Shaping a nanobody against a streptococcal Knr4/Smi1-like protein

A helical lysine, held by acidic side chains of a nanobody, marks the modelled binding site on the Knr4/Smi1-like domain-containing protein from Streptococcus. Every structure here is computed, and each verdict rests on a predicted interface, not a measured affinity.

Target sequence: MILDILRDNGYKLEEDFSKEVAKAETILGITFAKDYREALAKFGNFEVNNHEFTGVQFENYLNIVVATVDNREYCHEDTTKMYVIEELGVDGIAIWQNSKGEIFQTIPRKEVKPEKIYDTFLEYLENEVLDSK

Starting nanobody: EVKLVESGGGLVQPGGSLRLSCAASGFTGITLSDGWYRQTPGKQRDLVADITGLGIPEYGDSVKGRFTISRDNTKNTVYLQMNSLKPEDTAVYYCARKVTERRELYTYWGQGTQVTVSS

Co-folded model of the target and the binder:
Amino acid sequence: MILDILRDNGYKLEEDFSKEVAKAETILGITFAKDYREALAKFGNFEVNNHEFTGVQFENYLNIVVATVDNREYCHEDTTKMYVIEELGVDGIAIWQNSKGEIFQTIPRKEVKPEKIYDTFLEYLENEVLDSK
Amino acid sequence: EVKLVESGGGLVQPGGSLRLSCAASGFTGITLSDGWYRQTPGKQRDLVADITGLGIPEYGDSVKGRFTISRDNTKNTVYLQMNSLKPEDTAVYYCARKVTERRELYTYWGQGTQVTVSS
């Protein structure tokens, strides 16, 4: 399902990034949810409808470890059980997923708990990425 | 200026032990992992052992059970305890630190220390 959306948006099935995903999980101390894990293992990094998602291929701000560790510095301690999948570029808002696949939003204030906004990455894509501009 | 300084290499007989140290200084970024790699002439650097900022270790297959990586955060030093050394362990050992800073990944390397296992 998620892989079908990525193919429909022009991403090729290429190399196997499973080792890089496993290393990222070990560094972050968290297991990625199945949907996001599978996408990263197949694509490394990806973009859908001009939304740049974090991954394991790039070593810049789109690297999932970089984005997660950097954002955790300014966010509530609940984010230690989450990883950043997207930074919106507005007001420091970041989008996170936990190991259950649930989607959360944060602002860069340690006292503010992450807000759950969707149950799955597919729901996030359908409602915020593919239906928006 | 960031520095990684290895020490503890040398000549040892088969079956012996050595403890390598890597002292880190000057780092301002967030440490993601510290590791030991080894290289023989004409070959790429191979992972020997790695330890994440959270303290989770990982080992190369050929050293598992014989080598132990650890970190002392109060001394900013990473150790590699090498037991039951074999001639095949002869190599230059490099420590490496992976950090995130300024929203990028960086890997820093020490200058290396020679380990020689022979009669």

That lysine, target Lys23, forms salt bridges with Asp50 and Glu58 in CDR2, the nanobody's second binding loop. Binder Thr52 and Ile56 rest on the same helix, around target Thr26 and Ile27. A second helical stretch offers target Val65, Val66 and Val69 to CDR1 and CDR3, while CDR3 also follows the target loop from Glu59 to Tyr61. All mutations are in the nanobody, and each variant is built from and compared with the current lead, initially the starting design.

The first variant combines p.Leu54Val in CDR2 with p.Glu104Tyr in CDR3 and is predicted to bind far worse. In the lead, binder Leu54 grazes target Ile27, Leu28 and Gly29, and binder Glu104 lies against target Asn60. The variant cannot be placed reliably, so its contacts offer no explanation.

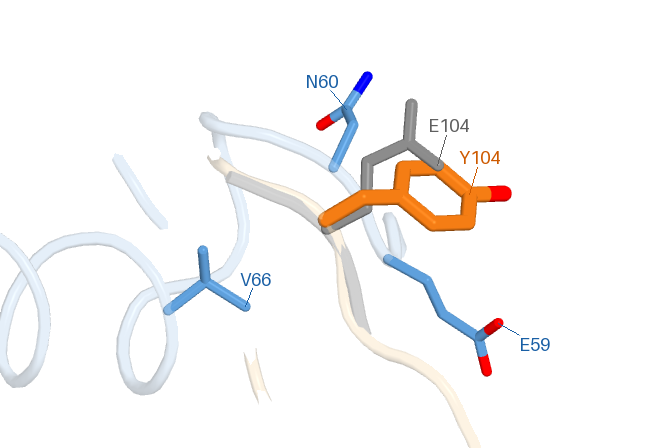
The p.Glu104Tyr mutation, with the old side chain gray, the new one orange, and target Glu59, Asn60 and Val66 blue. Here and below, any dashes link polar atoms that lie close in one sampled model; the text goes by what most predictions agree on, which may be fewer bonds.

Pairing p.Thr52Met with p.Arg103Phe greatly reduces predicted binding. Binder Thr52 ordinarily sits on target Thr26 and Ile27, while Arg103 in CDR3 lies against target Tyr61, shares a backbone hydrogen bond with it, and forms a salt bridge to target Glu87. No dependable complex emerges, though phenylalanine clearly cannot supply that charge.

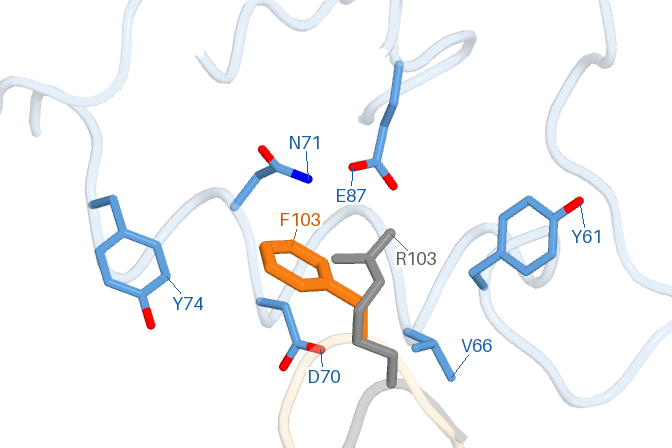
The p.Arg103Phe mutation near target Tyr61, Asp70 and Glu87.

Together, p.Asp50Trp and p.Thr100Tyr are predicted to be very harmful. Large rings replace an acidic partner of target Lys23 and a small CDR3 side chain touching target Val69. Lost charge or crowding could be responsible, but the new binding geometry is uncertain.

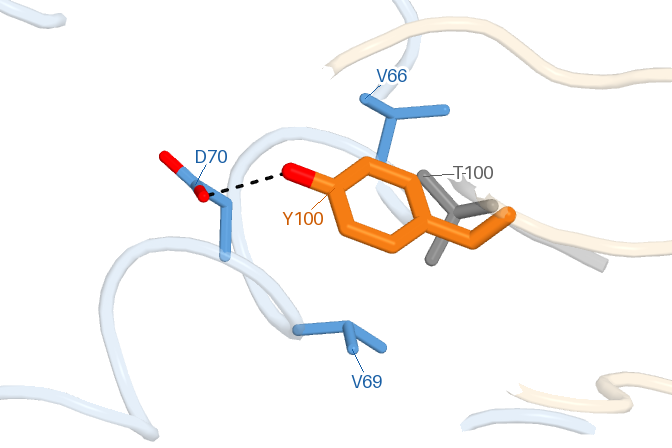
The p.Thr100Tyr mutation beside target Val66, Val69 and Asp70.

With p.Thr100Val and p.Arg102Asn, predicted binding is improved, and this variant becomes the current lead. Binder Val100 keeps threonine's contact with target Val69 and adds target Val66, whereas binder residue 102 makes no lasting contact in either form. Exchanging a hydroxyl for a methyl plausibly suits this nonpolar patch, although neither mutation is tested alone.

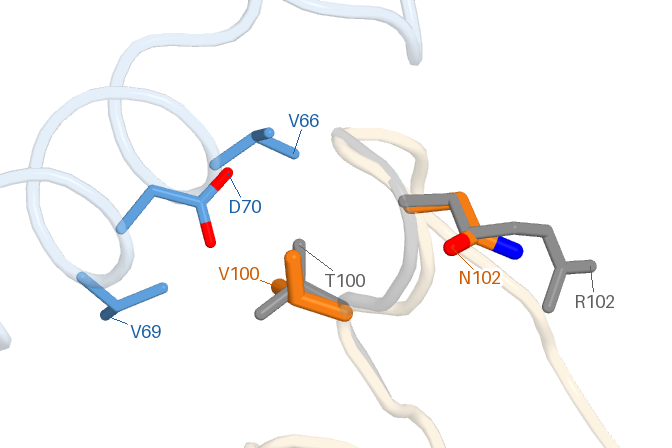
The p.Thr100Val and p.Arg102Asn mutations with target Val66, Val69 and Asp70.

A variant carrying p.Ile56Thr and p.Val100Ala is predicted to bind worse. Binder residue 56 still meets target Thr26, but Ala100 touches only target Val66, letting go of Val69. Both side chains shrink, so less nonpolar surface is probably buried.

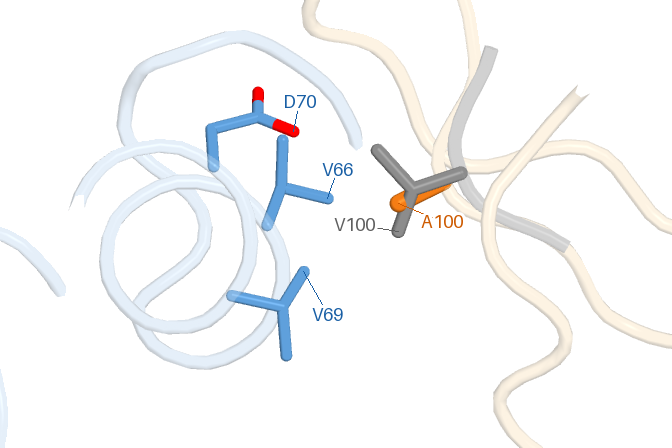
The p.Val100Ala mutation beside target Val66, Val69 and Asp70.

Introducing p.Leu32Tyr and p.Leu105Tyr is predicted to weaken binding sharply. In the lead, Leu32 of CDR1 nestles among target Ile27, Val65 and Val69. Leu105 of CDR3 rests on target Glu59 and Val66, with a backbone hydrogen bond to the former. Tyrosine may be too bulky or polar at either spot, though there is no trustworthy structure to inspect.

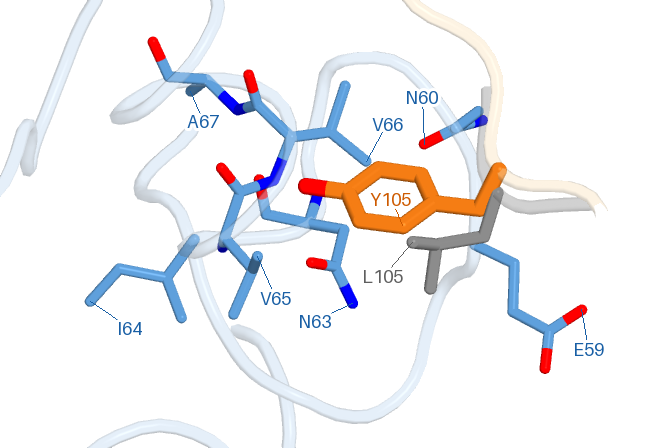
The p.Leu105Tyr mutation, laid onto the earlier design's pose, near target Glu59, Asn63 and Val66.

Predicted binding also falls steeply with p.Glu58Phe and p.Val100Tyr. The pair removes an acid facing target Lys23 and puts a ring where valine fitted against target Val66 and Val69. The variant finds no convincing orientation, and charge and size effects again cannot be separated.

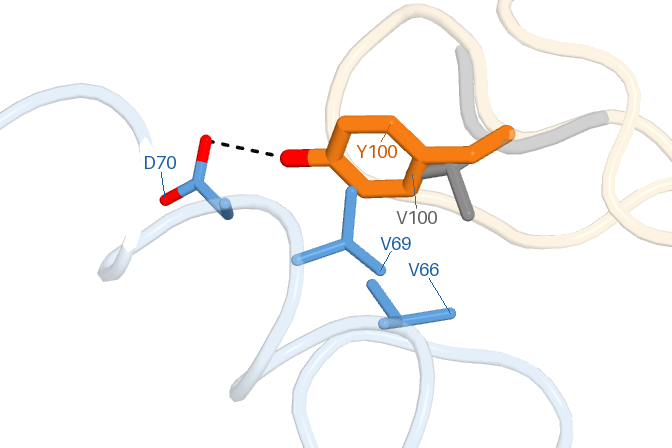
The p.Val100Tyr mutation beside target Val66, Val69 and Asp70.

The combination of p.Asp50Tyr and p.Arg103Asp is predicted to bind much worse. Both original residues form salt bridges, to target Lys23 and Glu87 respectively. The new arrangement is unresolved, but tyrosine lacks the charge, and aspartate may be repelled by the target's nearby acids.

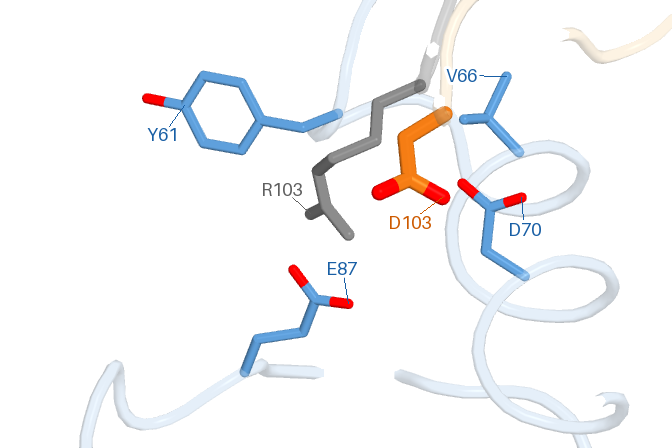
The p.Arg103Asp mutation, laid onto the earlier design's pose, near target Tyr61, Asp70 and Glu87.

Making p.Leu32Phe alongside p.Leu54Ile is predicted to be strongly harmful. Binder Leu32 spans both helical stretches in the lead, and Leu54 skims target Thr26 through Gly29; their replacements cannot be located with confidence. Both remain hydrophobic, which suggests that shape matters at one or both positions.

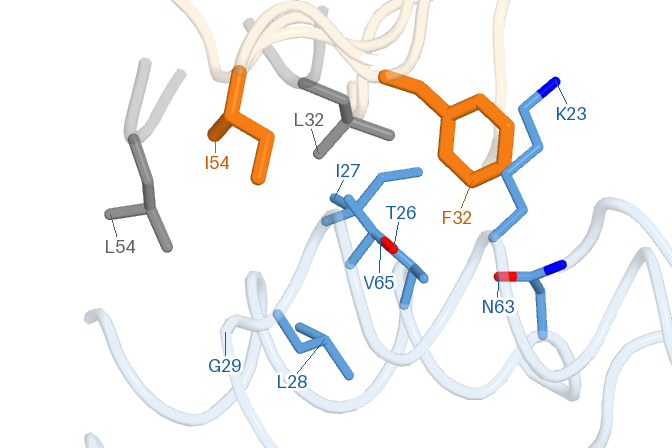
The p.Leu32Phe and p.Leu54Ile mutations with target Thr26, Ile27, Gly29 and Val65.

The mutations p.Gly53Ala and p.Glu104Gln are predicted to strengthen binding, and both pass into the current lead. Binder residue 53 has no persistent target contact before or after, and Gln104 lies on target Asn60 as glutamate did. The contacts therefore leave the gain unexplained. Alanine might stiffen CDR2, or a neutral amide might sit more comfortably near target Glu59.

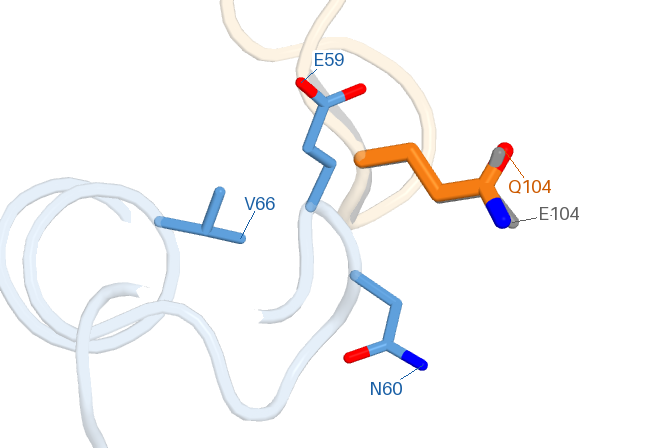
The p.Glu104Gln mutation near target Glu59, Asn60 and Val66.

With p.Leu54Asn and p.Val100His, predicted binding is greatly reduced. Binder residue 54 still only brushes the target. Binder His100 keeps target Val66 and gains a hydrogen bond to target Asp70, but leaves Val69. In CDR1, Leu32 also loses target Val69, and Ile30 loses target Glu73. The new bond apparently cannot repay the lost packing.

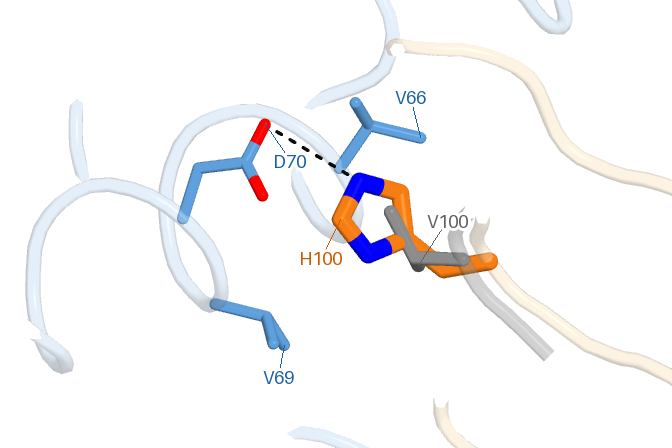
The p.Val100His mutation beside target Val66, Val69 and Asp70.

A variant bearing p.Ile30Phe and p.Arg103Tyr is predicted to bind far worse. It alters the CDR1 residue covering target Val69 and Glu73 and removes the positive partner of target Glu87, leaving no credible docked structure. Each replacement of binder Arg103 accompanies a large loss, though always with a second mutation present.

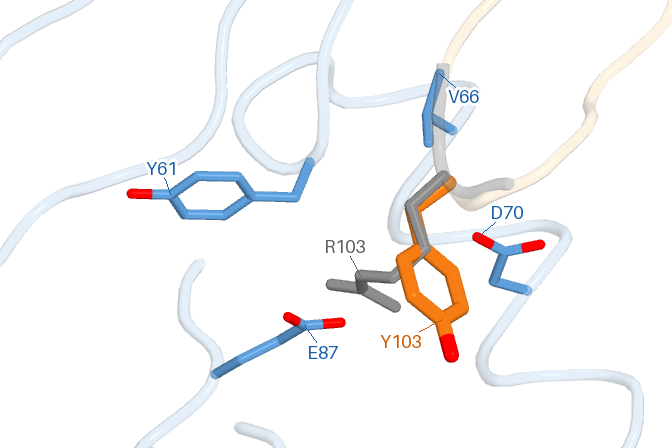
The p.Arg103Tyr mutation, laid onto the earlier design's pose, near target Tyr61, Asp70 and Glu87.

Combining p.Ser33Leu with p.Lys98Leu is predicted to be helpful, and the current lead takes up both. Neither original residue engages the target consistently. Now Leu33 in CDR1 leans on target Lys23 and Leu98 in CDR3 lightly touches target Ile27, although binder Leu105 loses target Asn63. Lysine has a hydrocarbon stem beneath its charge, so added nonpolar cover along this helix may explain the gain.

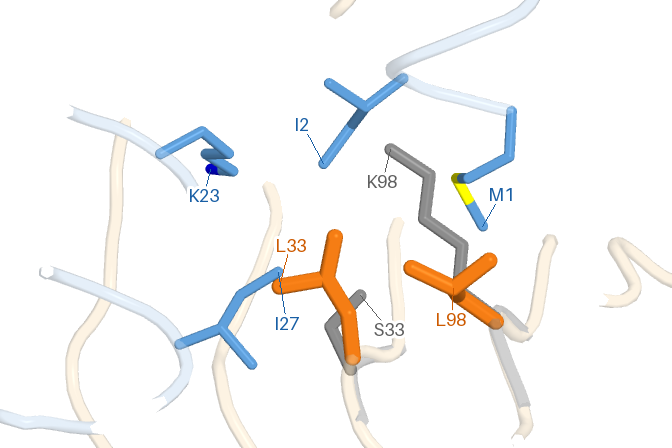
The p.Ser33Leu and p.Lys98Leu mutations, with the old binder laid onto the new pose, near target Lys23 and Ile27.

The pair p.Ile30Asn and p.Glu58Tyr is predicted to weaken binding. Binder Asn30 stays on target Val69 and trades packing against target Glu73 for a hydrogen bond, while Tyr58 merely grazes target Lys23 where glutamate made a salt bridge. Binder Leu105 regains target Asn63, but binder Leu32 slips off target Val69. The lost charge pairing and packing probably outweigh the additions.

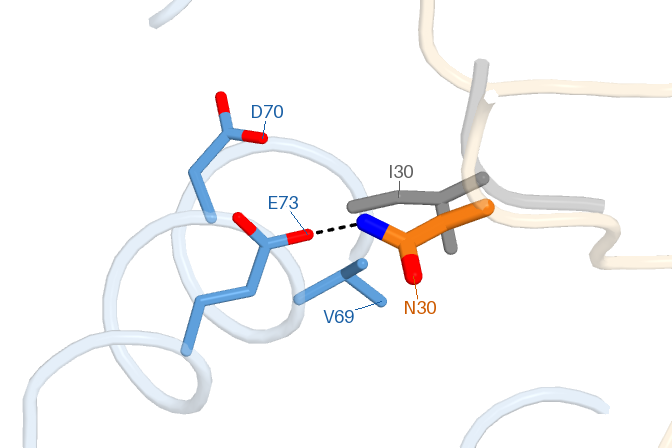
The p.Ile30Asn mutation beside target Val69, Asp70 and Glu73.

After p.Leu33Gln and p.Tyr106Ile, predicted binding is essentially unchanged, so the current lead stands. Binder Gln33 hydrogen-bonds to target Lys23 in place of leucine's packing. Binder residue 106 has no stable contact either way, and Leu105 recovers target Asn63. The lysine seems to accept either kind of neighbour.

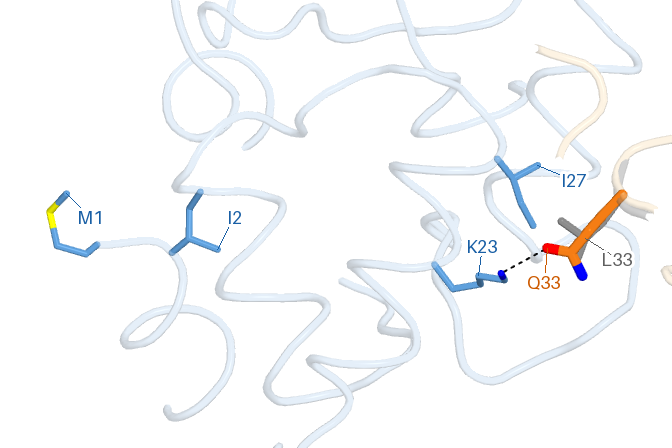
The p.Leu33Gln mutation near target Met1, Ile2, Lys23 and Ile27.

In CDR3, p.Arg97Glu with p.Leu98Phe reduces predicted binding. Binder residue 97 holds no regular contact in either form, and Phe98 gives up leucine's light touch on target Ile27. Binder Leu33 picks up that isoleucine, but binder Arg103 loses a salt bridge that the lead makes to target Asp70. An indirect shift of the loop may be responsible.

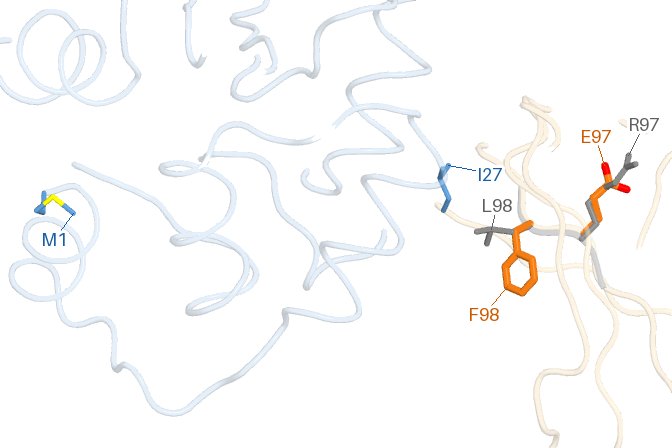
The p.Leu98Phe and p.Arg97Glu mutations with target Met1 and Ile27.

The best design overall carries p.Ser33Leu, p.Gly53Ala, p.Lys98Leu, p.Thr100Val, p.Arg102Asn and p.Glu104Gln. Its interface is modelled with confidence, and it is predicted to bind far better than the starting nanobody.

Final nanobody: EVKLVESGGGLVQPGGSLRLSCAASGFTGITLLDGWYRQTPGKQRDLVADITALGIPEYGDSVKGRFTISRDNTKNTVYLQMNSLKPEDTAVYYCARLVVENRQLYTYWGQGTQVTVSS

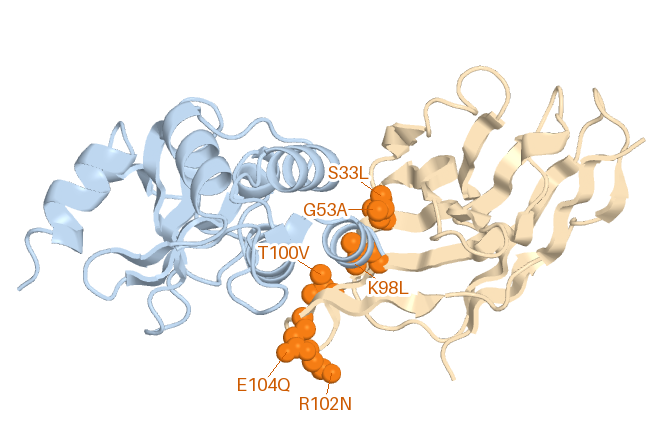
The whole final complex, with the target pale blue, the binder pale orange, and side chains that differ from the start as orange spheres.

Because the mutations come in pairs, preferences at single positions are inferences. Over target Ile27, Val65, Val66 and Val69, the predictions favor branched aliphatic side chains: binder Ile30, Leu32, Val100 and Leu105. Around target Lys23 they favor acids at binder positions 50 and 58, with leucine or glutamine at 33, while binder Thr52, Ile56 and Leu98 line the same helix. They also favor binder Arg103 facing target Asp70 and Glu87, a neutral binder Gln104 on target Asn60, and a CDR3 backbone bonded to target Glu59 and Tyr61. They argue against putting aromatic rings at the contact positions, removing the charged partners, or giving up packing on target Val69 for a smaller side chain or a new hydrogen bond.